A surface that mixes methionines and small residues with charged groups poses a double problem: a binder must cover the nonpolar atoms without stranding a charge. The site studied here, on a KANL3/Tex30 alpha/beta hydrolase-like domain-containing protein from Actinomycetota, was of this kind, and the binder was a nanobody. The structures were computed, and every effect on binding came from a prediction model's assessment of the interface, not from measurement.

Target: MREFAKQLQCETEQLVIGGRSMGGRMCTMAASDEIDPLKVLGVACIGYPLHPPKKPDQLRTAHFGNLHNPLLFISGARDEFGTPEELALAWKLLPNQPTVHMIEKGRHELRDADVQVALLVTQWLQNL

Starting nanobody, numbered sequentially along the chain: EVQLVESGGGLVQAGGSLRLSCVASGISISRHMMAWYRQPPGNERDWVATIFASAIEYADSVKGRFTVSRDNAKNTLYLQMNSLEPEDTATYYCWDYNLNIWGQGTLVTVSS

Structure prediction before any mutation:
Amino acid sequence: MREFAKQLQCETEQLVIGGRSMGGRMCTMAASDEIDPLKVLGVACIGYPLHPPKKPDQLRTAHFGNLHNPLLFISGARDEFGTPEELALAWKLLPNQPTVHMIEKGRHELRDADVQVALLVTQWLQNL
Amino acid sequence: EVQLVESGGGLVQAGGSLRLSCVASGISISRHMMAWYRQPPGNERDWVATIFASAIEYADSVKGRFTVSRDNAKNTLYLQMNSLEPEDTATYYCWDYNLNIWGQGTLVTVSS
């Protein structure tokens, strides 16, 4: 229930998919596959894990150039898996402008931000 | 009721191979994000691999040796383990990310 997007990912091309951390990244990979892309209305990533902690040169963006779906990124500004500056540079690799929200005191877990994250996701879904 | 049941574990010599199965019942897993984890004796559960649609990711320690696959007709997730090492000894679990449920595990022992 905390990750409503995971419950939506199984059914039709009319679905939005997404997840937290690696789950969200796997959704972006499935949607951008060059041979058999999963056809979805959008992808939501909560806490996208841009690189392993303390390894900022190991970027997880190889698929970004083929990721054409509407995208939502919600990340903590204190996330050890990617700073706001690192994420902003990575997002320039995307063919289309994503919707982005940084939670100023948020770490990777985004604890205590559940209501805020839910509102942001809901607002994004309503504008698709 | 929804269940995940792993099988295929056993005793194997170093350098050998095993194939694990995770059979799901009560729901189709064909469109679910699924993972393999392992728990070495006396240690915490470690991530092994995740599969979702065409996307597959592996832990660095198993890349090139382990392969995840899925047979949707059998509602089954597989883990092919090759070039096994004693450090691969663990109880292996499958996990359904969508439902947040685990299997009971299957023990793999790799002898030197």

The nanobody lay against a target helix. Its M33 (CDR1) met target G23 and M26, framework W47 met M22, and F52 (CDR2) covered M26, C27, A30 and L38. Each variant was made from, and compared with, the best design so far, called the template.

The first variant combined T50→I and S54→R in CDR2. T50 had rested against target M26, and S54 had hydrogen-bonded to target D33. The pair was predicted to improve binding and became the template. I50 reached both M22 and M26, while R54 formed a salt bridge with D33 and lay along I35 and D36. A larger nonpolar group suits the methionines and a cation suits the acidic loop, so either change could have contributed.

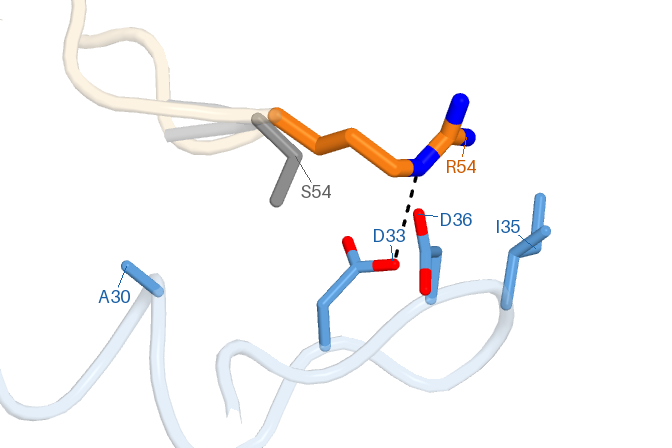
S54→R beside target D33, I35 and D36, with the old side chain gray, the new one orange and target residues blue. The close-ups each come from a single predicted structure, whose polar contacts are dashed; the text counts only contacts that most of the models share.

I51→L in CDR2 was tried with Y97→D in CDR3. I51 had only grazed target M26, whereas Y97 had contacted A5 and G23. Predicted binding was essentially unchanged, and the template stayed. L51 remained marginal and D97 found no stable partner, suggesting that the tyrosine's contacts were worth little.

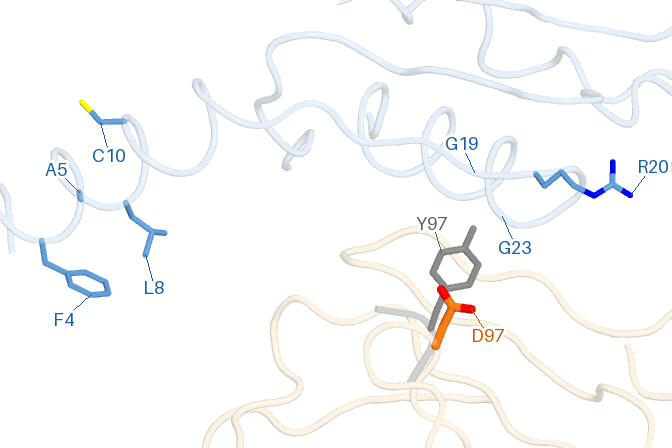
Y97→D near target A5, R20 and G23.

A53→V (CDR2) and N98→H (CDR3) replaced residues that had brushed target A30 and Q9, respectively. The variant was disfavored by the calculation. V53 met D36, H98 made no lasting contact, and the nanobody shifted. Its R31 gained a salt bridge to D36, but R54 lost that residue and A55 lost A30. The branched valine may have pushed CDR2 out of place, although the histidine could share the blame.

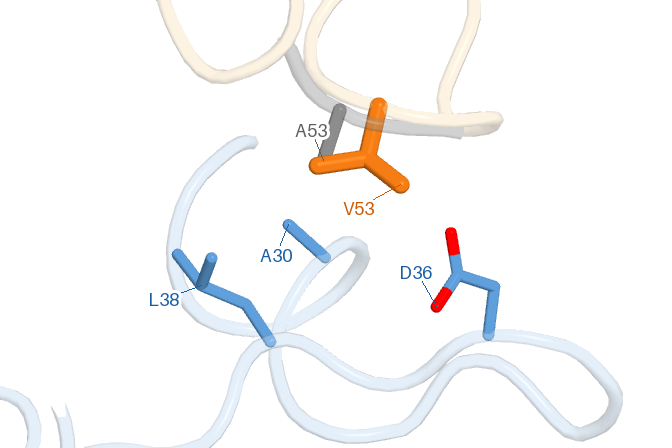
A53→V with target A30, D36 and L38.

R54→L and E57→W altered two charged CDR2 residues. R54 had engaged the target's acidic loop, and E57 had paired with target R25 while touching M26 and M29. The changes were expected to reduce affinity greatly. The model could not place the nanobody reliably, plausibly because neither new side chain could form a salt bridge.

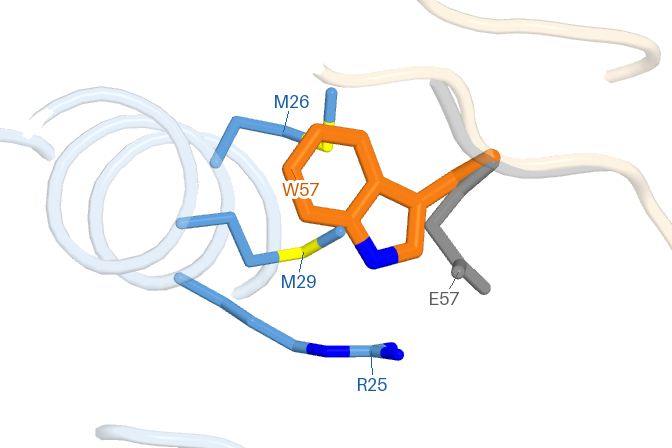
E57→W near target R25, M26 and M29, with the variant laid onto the template's pose.

Another variant joined R54→L to M33→L, exchanging both the partner of target D33 and the methionine that covered G23 and M26. It was predicted to bind far more weakly, again with no dependable binding geometry. Loss of the arginine was common to both results and was the simplest explanation, though a branched leucine at 33 might also have fitted poorly.

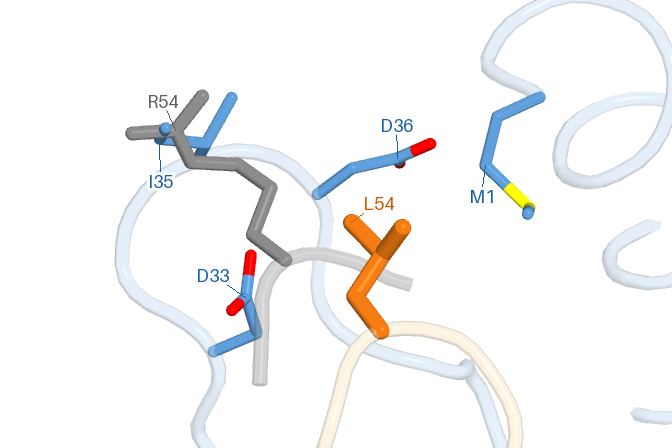
R54→L with target D33, I35 and D36.

R31→S in CDR1 accompanied Y97→V. R31 had hydrogen-bonded to target T12, and Y97 had lain against A5 and G23. The calculation was indifferent to the pair. Neither new residue held a contact, so both original interactions appeared dispensable.

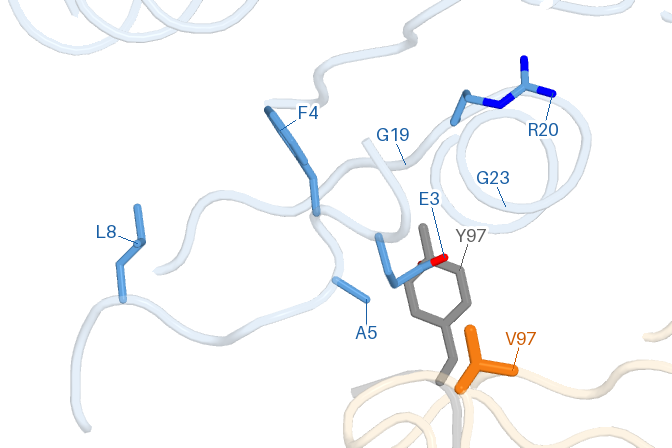
Y97→V near target F4, A5 and G23.

The same positions then received R31→L and Y97→F, replacing the hydrogen bond donor to T12 and removing the hydroxyl from the ring beside A5 and G23. The changes were expected neither to help nor to hurt. L31 rested on T12, while F97 had no persistent contact despite keeping the ring. Both positions seemed to tolerate quite different chemistry.

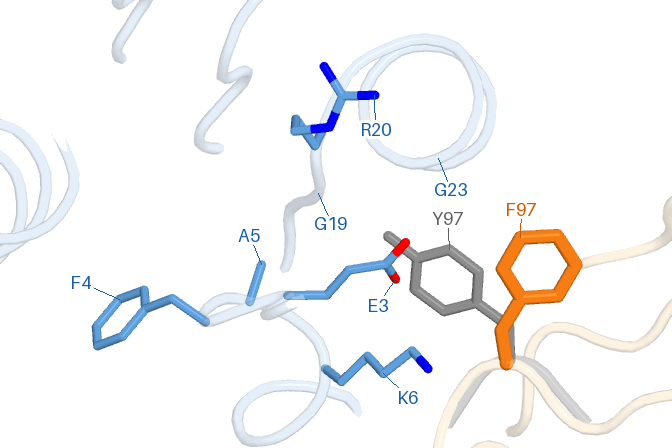
Y97→F near target A5, R20 and G23.

R54→Y was paired with E57→D, changing the residues that had formed salt bridges to target D33 and R25. This was predicted to impair binding. Y54 touched only D36, and D57 kept the bridge to R25 but no longer reached M26 or M29. The lost charge pair at 54 was a likely cause, although this variant could not separate the two changes.

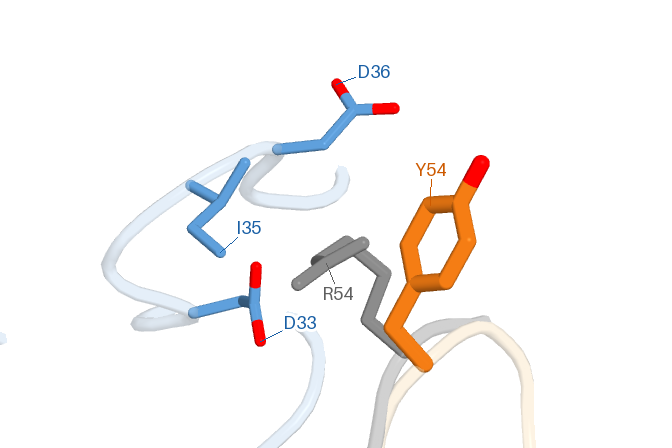
R54→Y beside target D33, I35 and D36.

M33→F and I50→V concerned the nonpolar center, where M33 had contacted target G23 and M26, and I50 had contacted M22 and M26. They were expected to reduce affinity. V50 kept both partners, but F33 lost G23 and the nanobody moved: A55 gained M26, and E57 traded M29 for M22. A rigid ring may follow the helix less well than flexible methionine, and the smaller valine may have filled less space.

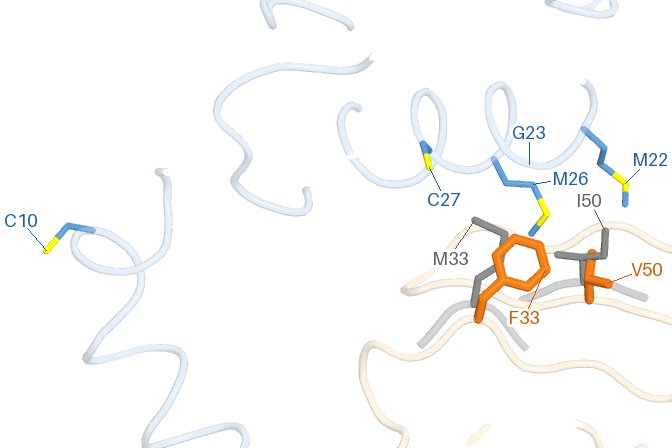
M33→F and I50→V against target M22, G23 and M26.

A55→T in CDR2 came with E57→D. A55 had sat against target M29 and A30, and E57 against R25, M26 and M29. The variant was predicted to bind more weakly. T55 added M26, D57 retained only its salt bridge, and Y97 gained a hydrogen bond to the backbone of target R20. However, R54 lost its close packing against D33, so the bulkier threonine may have disturbed its neighbor.

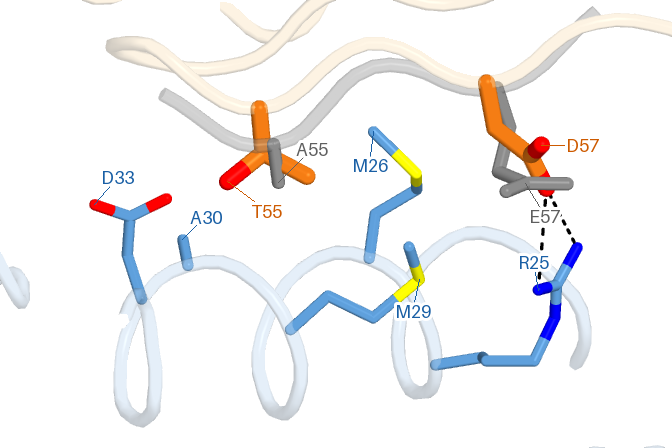
A55→T and E57→D near target R25, M26, M29 and A30.

In CDR3, Y97→A and N98→D replaced the ring against target A5 and G23 and the amide at the edge of Q9. Expected affinity stayed about level. The binding orientation shifted, A97 just reached E3, and D98 had no regular partner. This part of the loop apparently supplied little of the recognition.

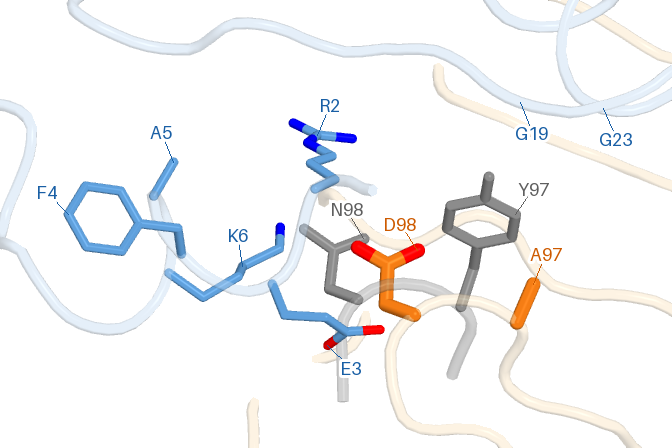
Y97→A and N98→D near target E3, A5 and G23.

I51→L returned alongside N98→R, at positions that had made only glancing contact with target M26 and Q9. The calculation strongly disfavored the variant, and no trustworthy complex emerged. Because L51 had been tolerated earlier, suspicion fell on the long, cationic R98, but the slight original contacts did not explain so large an effect.

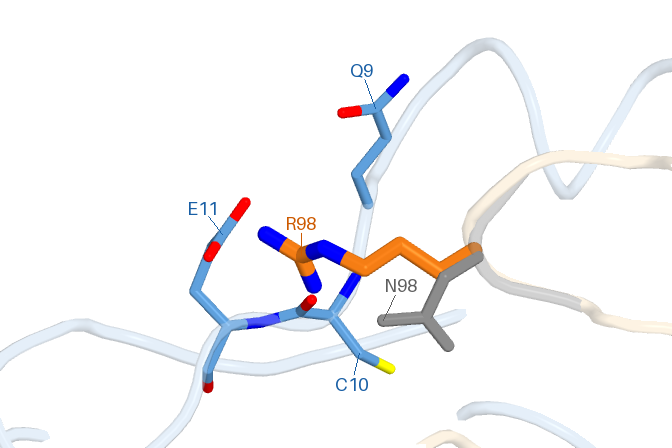
N98→R near target Q9, C10 and E11, with the variant superposed on the template's pose.

E57→D was next combined with L99→T in CDR3. E57 had bridged to target R25 and touched M26 and M29, while L99 had no consistent contact. The pair was expected to enhance affinity and became the new template. D57 kept only the salt bridge, and T99 lightly met K6. Replacing a possibly exposed leucine with a polar residue may have helped, but the contacts offered no clear explanation. The result did suggest that the earlier setbacks involving D57 owed more to Y54 and T55.

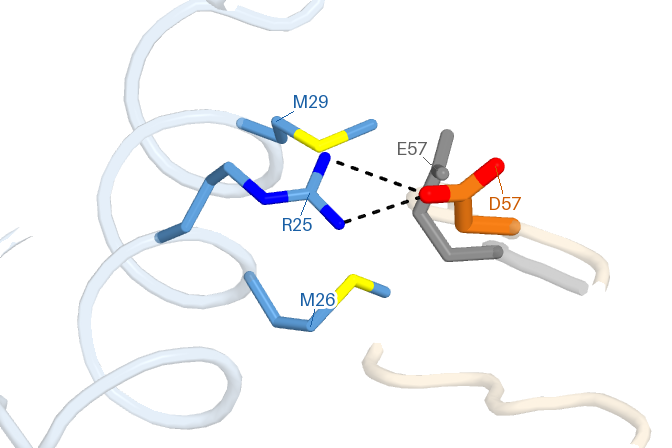
E57→D with target R25, M26 and M29.

On this template, R54→Y was tried with Y97→P. R54 had still engaged target D33, I35 and D36, and Y97 had touched G23. The changes were predicted to impair binding severely. Y54 contacted both aspartates without a salt bridge, P97 met F4, and A55 lost A30. The missing cation again fitted the outcome, and proline may have added to the cost by constraining the CDR3 backbone.

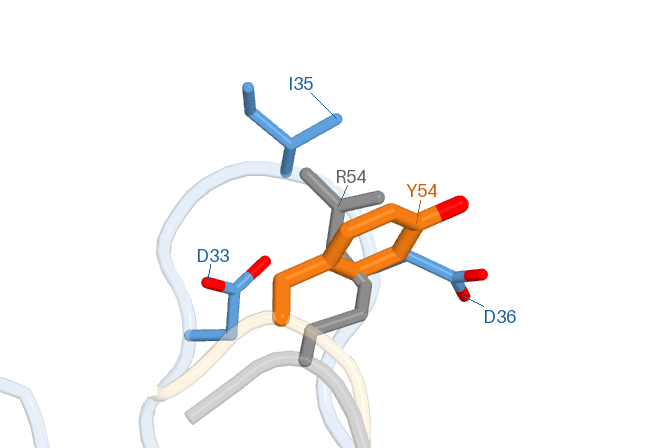
R54→Y near the target loop residues D33, I35 and D36.

R31→L was then joined to A53→I. In this template R31 had skimmed target Q9, C10 and L15, and A53 had skimmed A30. The variant was expected to hurt binding. L31 had no firm contact, while I53 pressed against A30. Since L31 had been tolerated before and valine at 53 had also accompanied a setback, crowding by a branched side chain at 53 was the likelier cause.

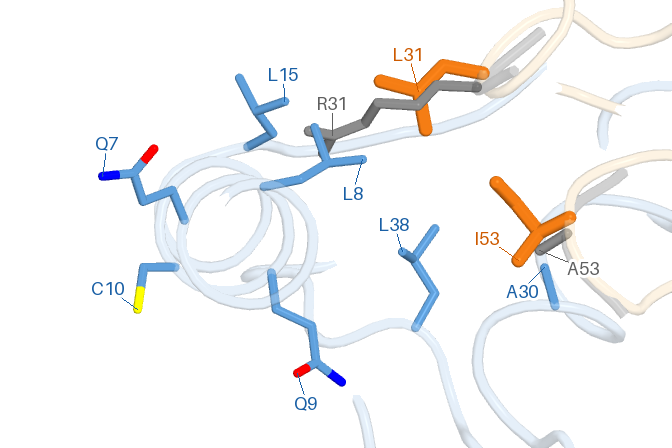
R31→L and A53→I near target Q9, L15, A30 and L38.

S30→R and R31→L changed adjacent CDR1 residues. S30 had lacked a stable partner, and R31 had lain at the fringe of target Q9, C10 and L15. Predicted binding hardly moved, and the template was retained. R30 formed a salt bridge with E11, and L31 grazed E11 and L38. An ion pair at the rim may barely repay the cost of displacing water.

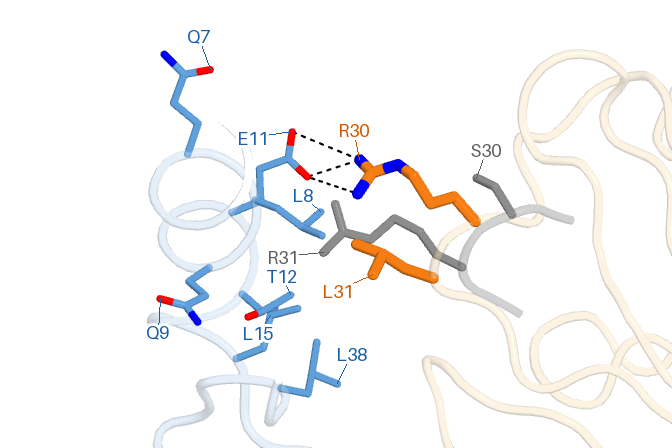
S30→R and R31→L near target Q9, E11 and L38.

The best design therefore carried T50→I, S54→R, E57→D and L99→T. It had a confidently modelled interface and was predicted to bind far more tightly than the starting nanobody.

Final design: EVQLVESGGGLVQAGGSLRLSCVASGISISRHMMAWYRQPPGNERDWVAIIFARAIDYADSVKGRFTVSRDNAKNTLYLQMNSLEPEDTATYYCWDYNTNIWGQGTLVTVSS

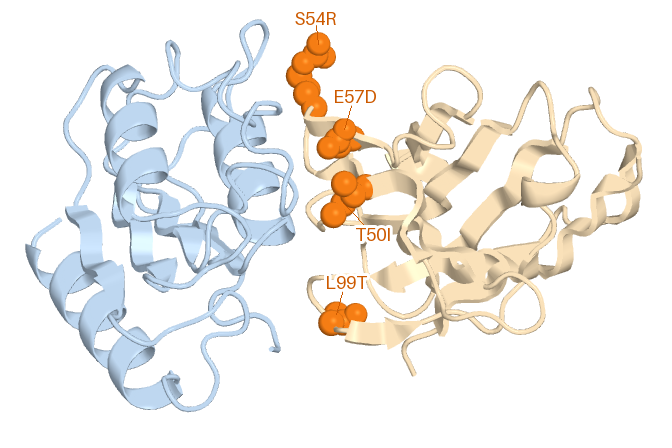
The final complex, with the target pale blue, the nanobody pale orange and the side chains that differ from the start shown as orange spheres.

For this target, the predictions favored a nonpolar center flanked by complementary charges. Binder M33, W47 and I50 covered target M22, G23 and M26, and F52 covered C27, A30 and L38, although W47 and F52 were never varied. On one side, arginine at 54 paired with target D33, and every variant that gave it up fared worse. On the other, either glutamate or aspartate at 57 paired with R25. Alanine was preferred at 53 and 55, close to the helix, and threonine at 99 was favored together with D57. Positions 30, 31 and 97 were permissive but brought no predicted gain. Judging from paired changes, the choices to avoid were an uncharged residue at 54, branching at 53 or 55 and arginine at 98, with leucine or phenylalanine at 33, tryptophan at 57 and proline at 97 also suspect.